An aspartate in a loop of the target, a GCN5 family acetyltransferase from Actinomycetes, is the most distinctive residue of this site: the starting minibinder surrounds it with arginines and a tryptophan. Nearby glutamates extend this acidic patch, while other parts of the site offer a glycine-containing loop and an arginine-bearing helix. All structures and outcomes described here are computed, and none is measured.

Target sequence: MSPRTPEPFATPRLHALPLRVEYAAEMAAVLSDPALHTFTGGLPETPESLRARYTRQTAGSPDSAELWWNWVLRSGDALVGYVQATVRGDRAEIAWVVGVPWQGRGYAGEAARGLVAYLRESGVRTVIAHIHPEHTASAAVAAGAGLTRTGEWEDGEERWGLGL

Starting binder, 78 residues: GIEEQVRGLYWEDEDGEFHLKPESAEDPAILAAYWKYRRAMRNHFRQVGPNDSPESKAVYAAIGDQFQAALAEILEAQ

Structure prediction before any mutation:
């Protein structure tokens, strides 16, 4: 039985903190670079739009069979990104984002490994992610977290999977 | 014009979602733009679920606008 709200977890350099609406102001700056949307599309968030989004995300899924687990990532005194898991039963789909100023430091890989470990301890048995074939950095992160390519595709992204 | 050509590449369902016509999918750039549109729609839905608020509808509309602009850019480059 997985909790509606996730617990915090840590990695060697990161604290993964359950999402709170109060993080929106700082996270708006972290997520401001349009380069983060090269493969996903969408618009950069303003502080106001991100606050609205975090209010909805922290309220949780309206589907009782589904959990929305979101964390911001803190390194020292700064927020540097986020990880998330959408959990249904014993299956989770994960995603990760590190803000452009903090990329290239191994944070995404470290965070993804920490998230997988958290999900394993929470009773999740299957982890998936969808990754654009040209997004080589994300593919390296997924591989480093133990995921492998499945050959299945969704909207131009390949599904990666891991059995726990 | 360009706007008419763009509208000729896709159709819009009852819920306002865009669907690429089969012949349009033969152009790799157009198909890639459509997949990016689909991913943005899915990402927003994953963040907020079935959410009919004005704010959510505005985000979906903006994603649609991005798609149409990307198609116009592609057609003008050809």

Binder helix 3 makes most of the starting interface. Its W35, R38, R39 and R42 gather around that aspartate, target D155, and its K36 and A40 hydrogen-bond to the backbone of the target's T38–G42 loop. Further along, binder Q47 and V48 meet the target helix carrying R53, R56 and Q57. Mutations always refer to the binder, and each variant is made from the running best, initially this design.

## Variant 1: R46→F

With R46→F, predicted binding is weaker, and the mutation is dropped. Binder R46, in helix 3, forms a salt bridge with target E93 and a hydrogen bond with target Q84. Phenylalanine can make neither, which probably accounts for the loss, although the variant cannot be placed reliably enough to read its contacts.

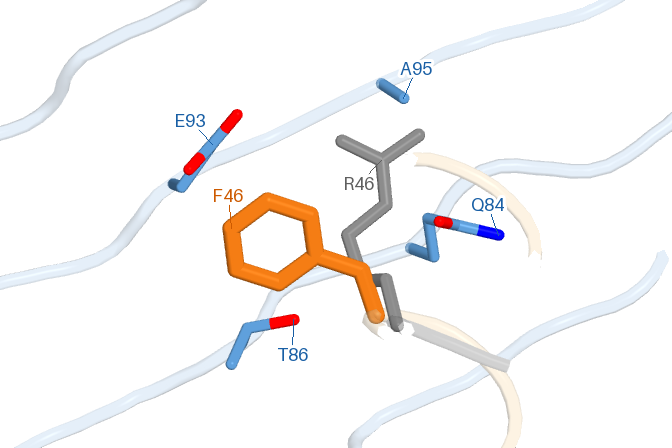
R46→F, with the old side chain in gray, the new one in orange, and target Q84, T86, E93 and A95 in blue. Here and below, any dashes link polar atoms that lie close in one sampled model; a bond that most other predictions lack is treated as absent in the text.

## Variant 2: K36→E

K36→E has a strongly negative predicted effect and is not kept. The binder lysine donates a hydrogen bond to the backbone of target T38 and rests against target G41. Glutamate lacks that donor and adds negative charge to a helix facing an acidic patch. Either could matter, but the binding mode is too uncertain to tell.

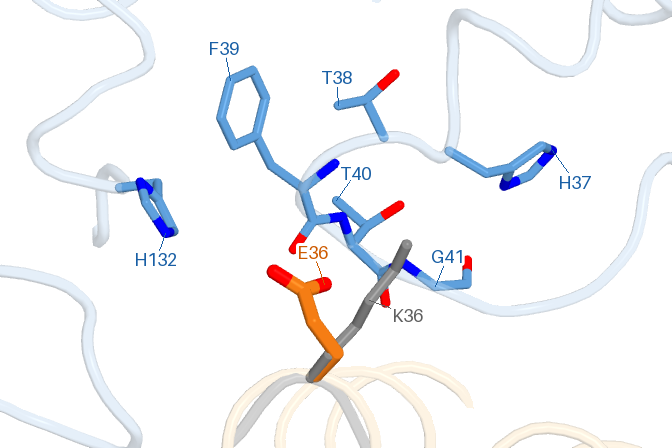
K36→E, overlaid on the earlier design's pose, with target H37 through G41 and H132.

## Variant 3: R42→H + A62→M

The modelled interface deteriorates sharply with R42→H + A62→M, so the starting design stays. Binder R42 pairs with target E154 and D155, and binder A62, in helix 4, lies against target L43. Histidine is shorter than arginine and mostly neutral, making lost salt bridges a plausible cause. With no dependable pose, a contribution from methionine cannot be excluded.

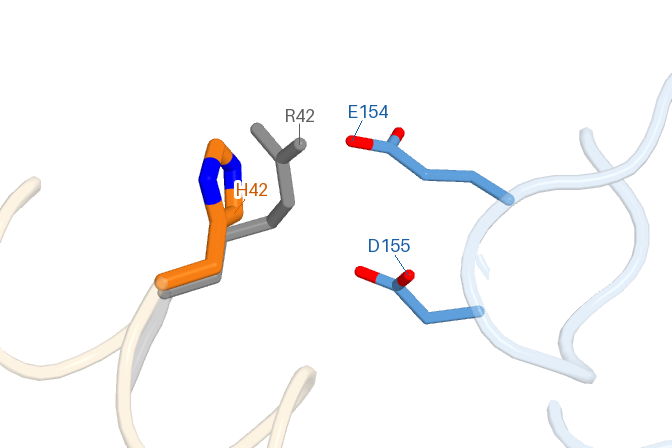
R42→H, overlaid on the earlier design's pose, beside target E154 and D155.

## Variant 4: R39→Q

The R39→Q variant is predicted to bind far more weakly and is discarded. Binder R39 links two target loops, hydrogen-bonding to the backbones of F39 and D155 while forming a salt bridge with E157. The new contacts are unresolved, but glutamine presumably lacks the reach and charge for this role.

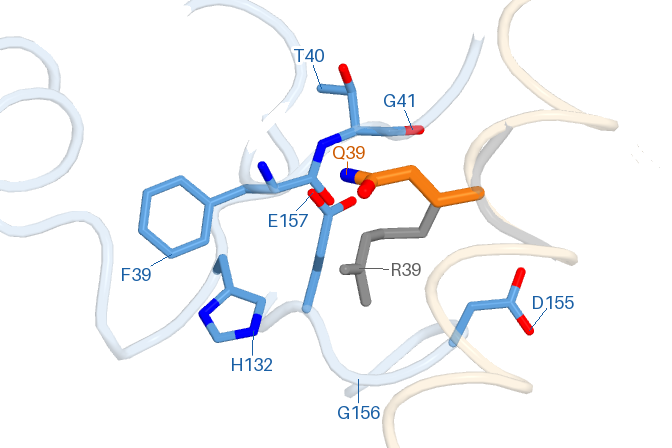
R39→Q, superimposed on the earlier design's pose, with target residues including F39, D155 and E157.

## Variant 5: K36→F + R42→N

For K36→F + R42→N, predicted binding is much weaker, and neither mutation is retained. No trustworthy arrangement of the complex emerges. Phenylalanine cannot replace the hydrogen bond to target T38, nor asparagine the salt bridges to target E154 and D155, so both may contribute.

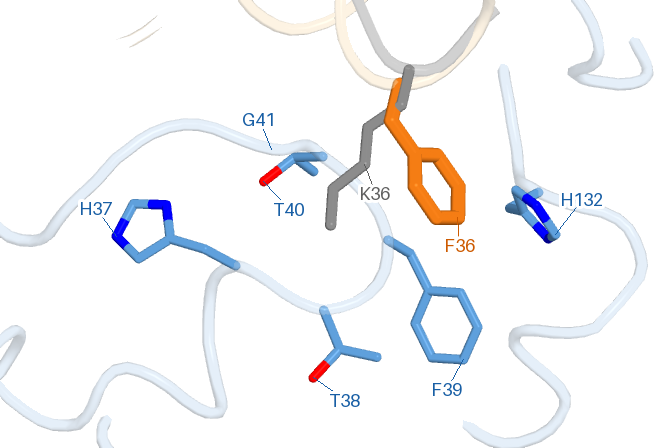
K36→F, shown with target H37 through G41 and H132.

## Variant 6: K36→R + R42→K

The predicted effect of K36→R + R42→K is strongly negative, leaving the running best unchanged. Both binder positions stay positively charged, yet the binder no longer docks convincingly. Charge alone thus seems insufficient: side-chain length or hydrogen-bond geometry probably matters at one or both positions.

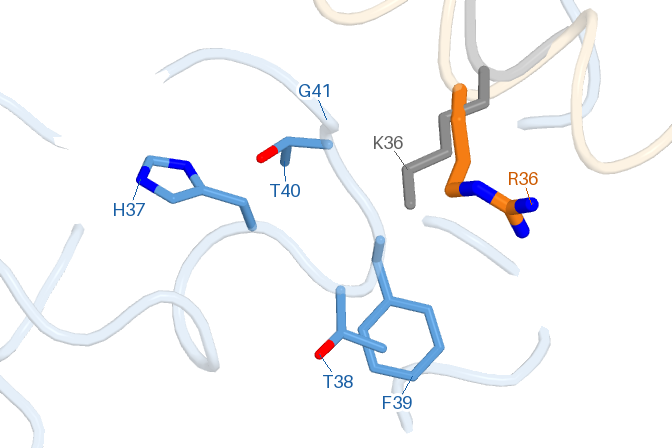
K36→R next to target H37, T38, F39, T40 and G41.

## Variant 7: S53→Y

S53→Y greatly improves the modelled interface and gives a new running best. Binder S53, in the loop after helix 3, has no persistent target contact, whereas tyrosine lies against target R56. An aromatic ring offers arginine a broad surface, which may explain the gain. Neighboring contacts also shift: binder H44 gains hydrogen bonds to target R53, and binder Q47 packs against target W68 instead of R53. Binder R39 loses its salt bridge to target E157, and binder P50 leaves target P62.

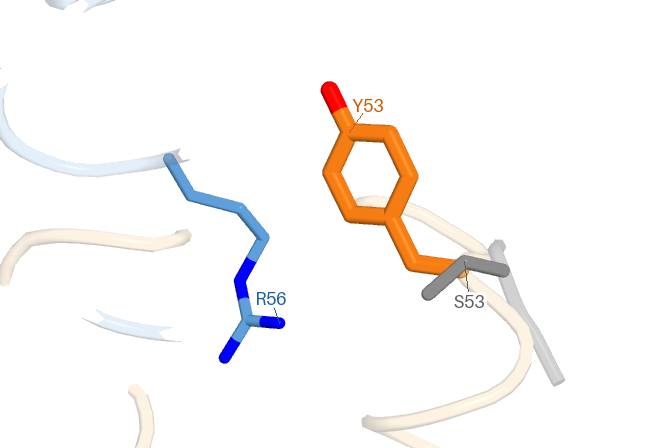
S53→Y with target R56.

## Variant 8: F45→Y

Predicted binding weakens with F45→Y, which is not carried forward. Binder F45, in helix 3, makes no consistent target contact, and tyrosine only grazes target W68. The cost may be indirect, as binder H44 loses its hydrogen bonds to target R53 and binder Q47 shifts from target W68 to R53 and Q57. The returning salt bridge between binder R39 and target E157 apparently does not compensate.

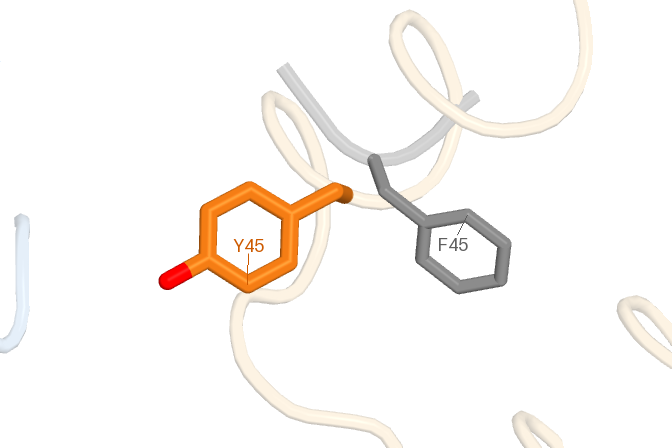
F45→Y, with no target residue near enough to be drawn.

## Variant 9: E14→D + V48→W

With E14→D + V48→W, the binder is predicted to bind more tightly, and both mutations enter the running best. Valine at binder position 48 touches only target R56, while tryptophan spreads across A52, R53 and R56 of that helix. Binder loop position 14 has no lasting target contact before or after, so tryptophan is the likelier cause, though it is not tested alone. Binder R39 also regains its salt bridge to target E157, while binder H44 gives up its hydrogen bonds to target R53.

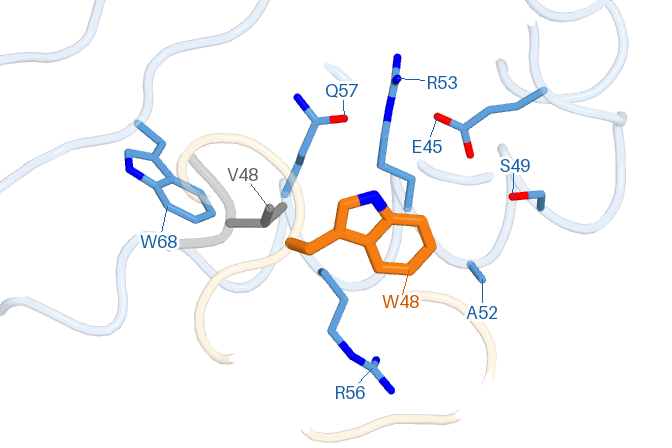
V48→W among target residues including A52, R53, R56 and W68.

## Variant 10: W48→V + Y53→S

W48→V + Y53→S makes predicted binding much weaker, and the pair is rejected. Valine retains only the contact with target R56, and serine hydrogen-bonds to that arginine in place of the tyrosine's packing. Binder N51 also moves against target R56, but these contacts seem a poor substitute for having both aromatic rings.

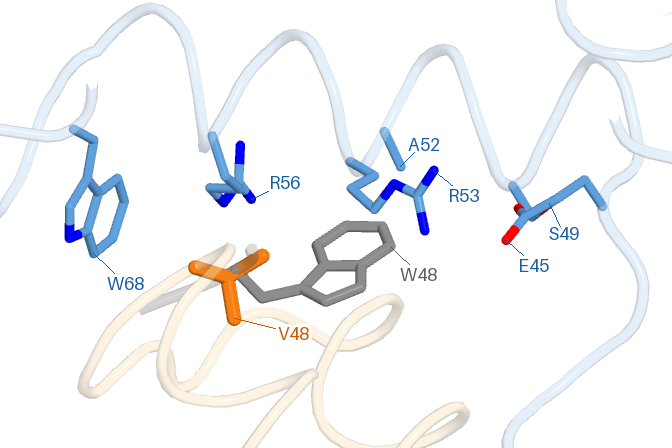
W48→V with target E45, S49, A52, R53, R56 and W68.

## Variant 11: R39→W + R46→L

Under R39→W + R46→L, the modelled interface deteriorates severely, and both arginines stay in the running best. The mutations put hydrophobic groups where the binder had salt bridges to target E157 and E93. Leaving those carboxylates unpaired is a likely penalty, but the pose is unreliable and the two effects cannot be separated.

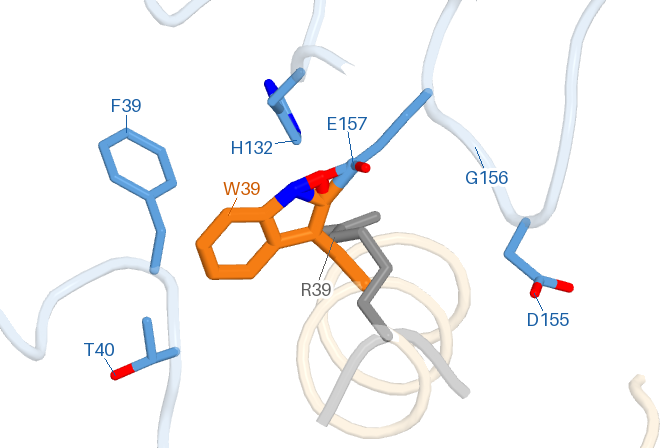
R39→W near target F39, T40, H132, D155, G156 and E157.

## Variant 12: G16→D

G16→D leaves predicted binding essentially unchanged and is not adopted. Neither glycine nor aspartate at this position in binder strand 2 keeps contact with the target, consistent with a neutral result.

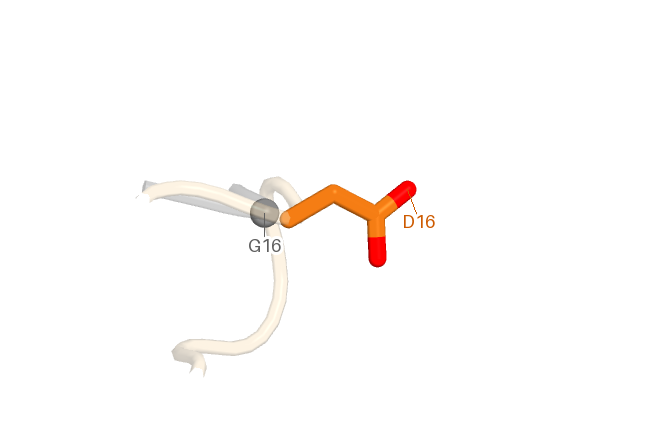
G16→D, with no target residue within drawing distance.

## Variant 13: Q47→H + E55→N

The Q47→H + E55→N variant is predicted to bind far more weakly and is set aside. Binder Q47 hydrogen-bonds to target R53 and packs against it and Q57. Histidine keeps target Q57 but turns toward W68 and Q84, with hydrogen bonds to N70 and T86. In binder helix 4, N55 loses the contact E55 made with target A52. Binder W48 also leaves that alanine, and the salt bridges from binder R39 and R46 disappear, suggesting that the new contacts come at the expense of more useful ones.

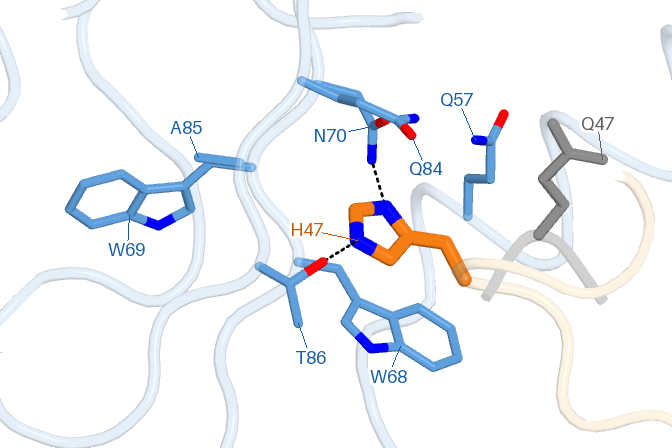
Q47→H with target residues including Q57, W68, N70, Q84 and T86.

## Variant 14: A62→W

A62→W has a negative predicted effect, so alanine is retained. Tryptophan packs against target L43, which alanine only brushes, and binder R39 and R42 pick up additional contacts. However, binder K36 and R39 lose their hydrogen bonds to the backbones of target T38 and D155, respectively. Added bulk on helix 4 may displace helix 3 from its preferred position.

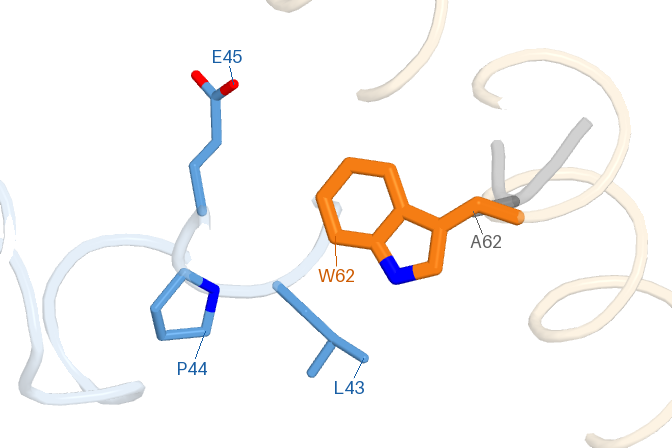
A62→W beside target L43, P44 and E45.

## Variant 15: W35→Q + Y53→S

Predicted binding is stronger with W35→Q + Y53→S, which becomes the running best. Binder Q35 keeps the contact with target D155 but not G156, and a polar side chain may suit this acidic loop. Binder S53 scarcely reaches target R56, which now gains a backbone hydrogen bond with binder P50 and a salt bridge with binder D52. These contacts, with binder W48 still present, may make the tyrosine dispensable, although neither mutation can be credited alone.

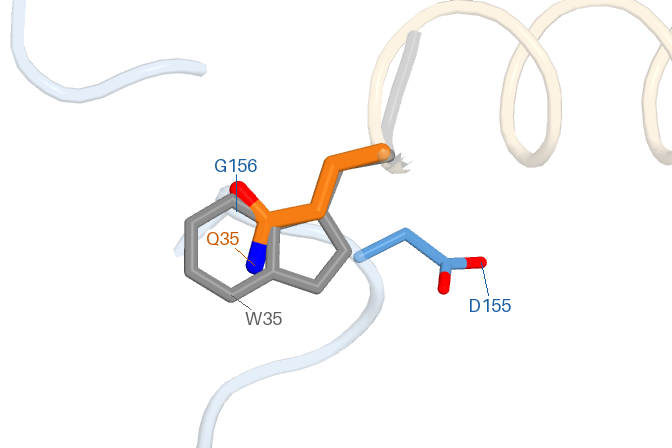
W35→Q with target D155 and G156.

## The resulting design

The best design overall carries E14→D + W35→Q + V48→W. It is predicted to bind much more tightly than the starting binder, with a confidently modelled interface.

Final sequence: GIEEQVRGLYWEDDDGEFHLKPESAEDPAILAAYQKYRRAMRNHFRQWGPNDSPESKAVYAAIGDQFQAALAEILEAQ

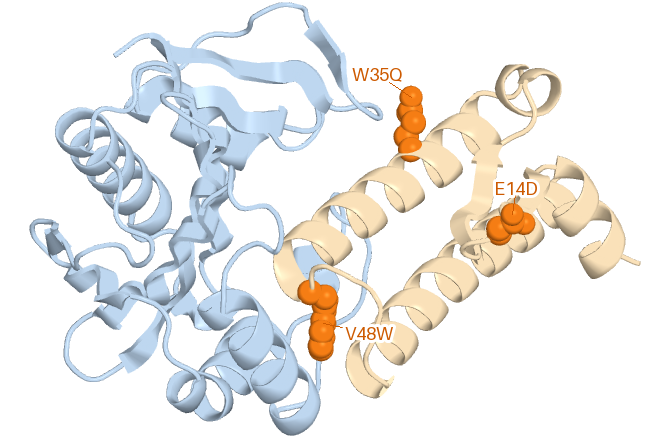
The whole final complex, with the target in pale blue, the binder in pale orange, and side chains that differ from the start as orange spheres.

## What the predictions favor

The predictions favor a binder helix with long, positively charged side chains: R39, R42 and R46 facing target E157, E154, D155 and E93, and K36 reaching the backbone of target T38. The evidence for R42 comes only from paired mutations. Binder R38, A40 and Q66 also contact the target but are untested.

Around target R56, the models favor aromatic packing, supplied by binder Y53 or, in the best design, by W48 with support from P50 and D52. That design has glutamine at binder positions 35 and 47 and keeps position 62 small. Changes to avoid include neutralizing, reversing or interchanging the basic residues, removing both aromatic rings near target R56, introducing Y45 or W62 into the binder, and combining Q47→H + E55→N.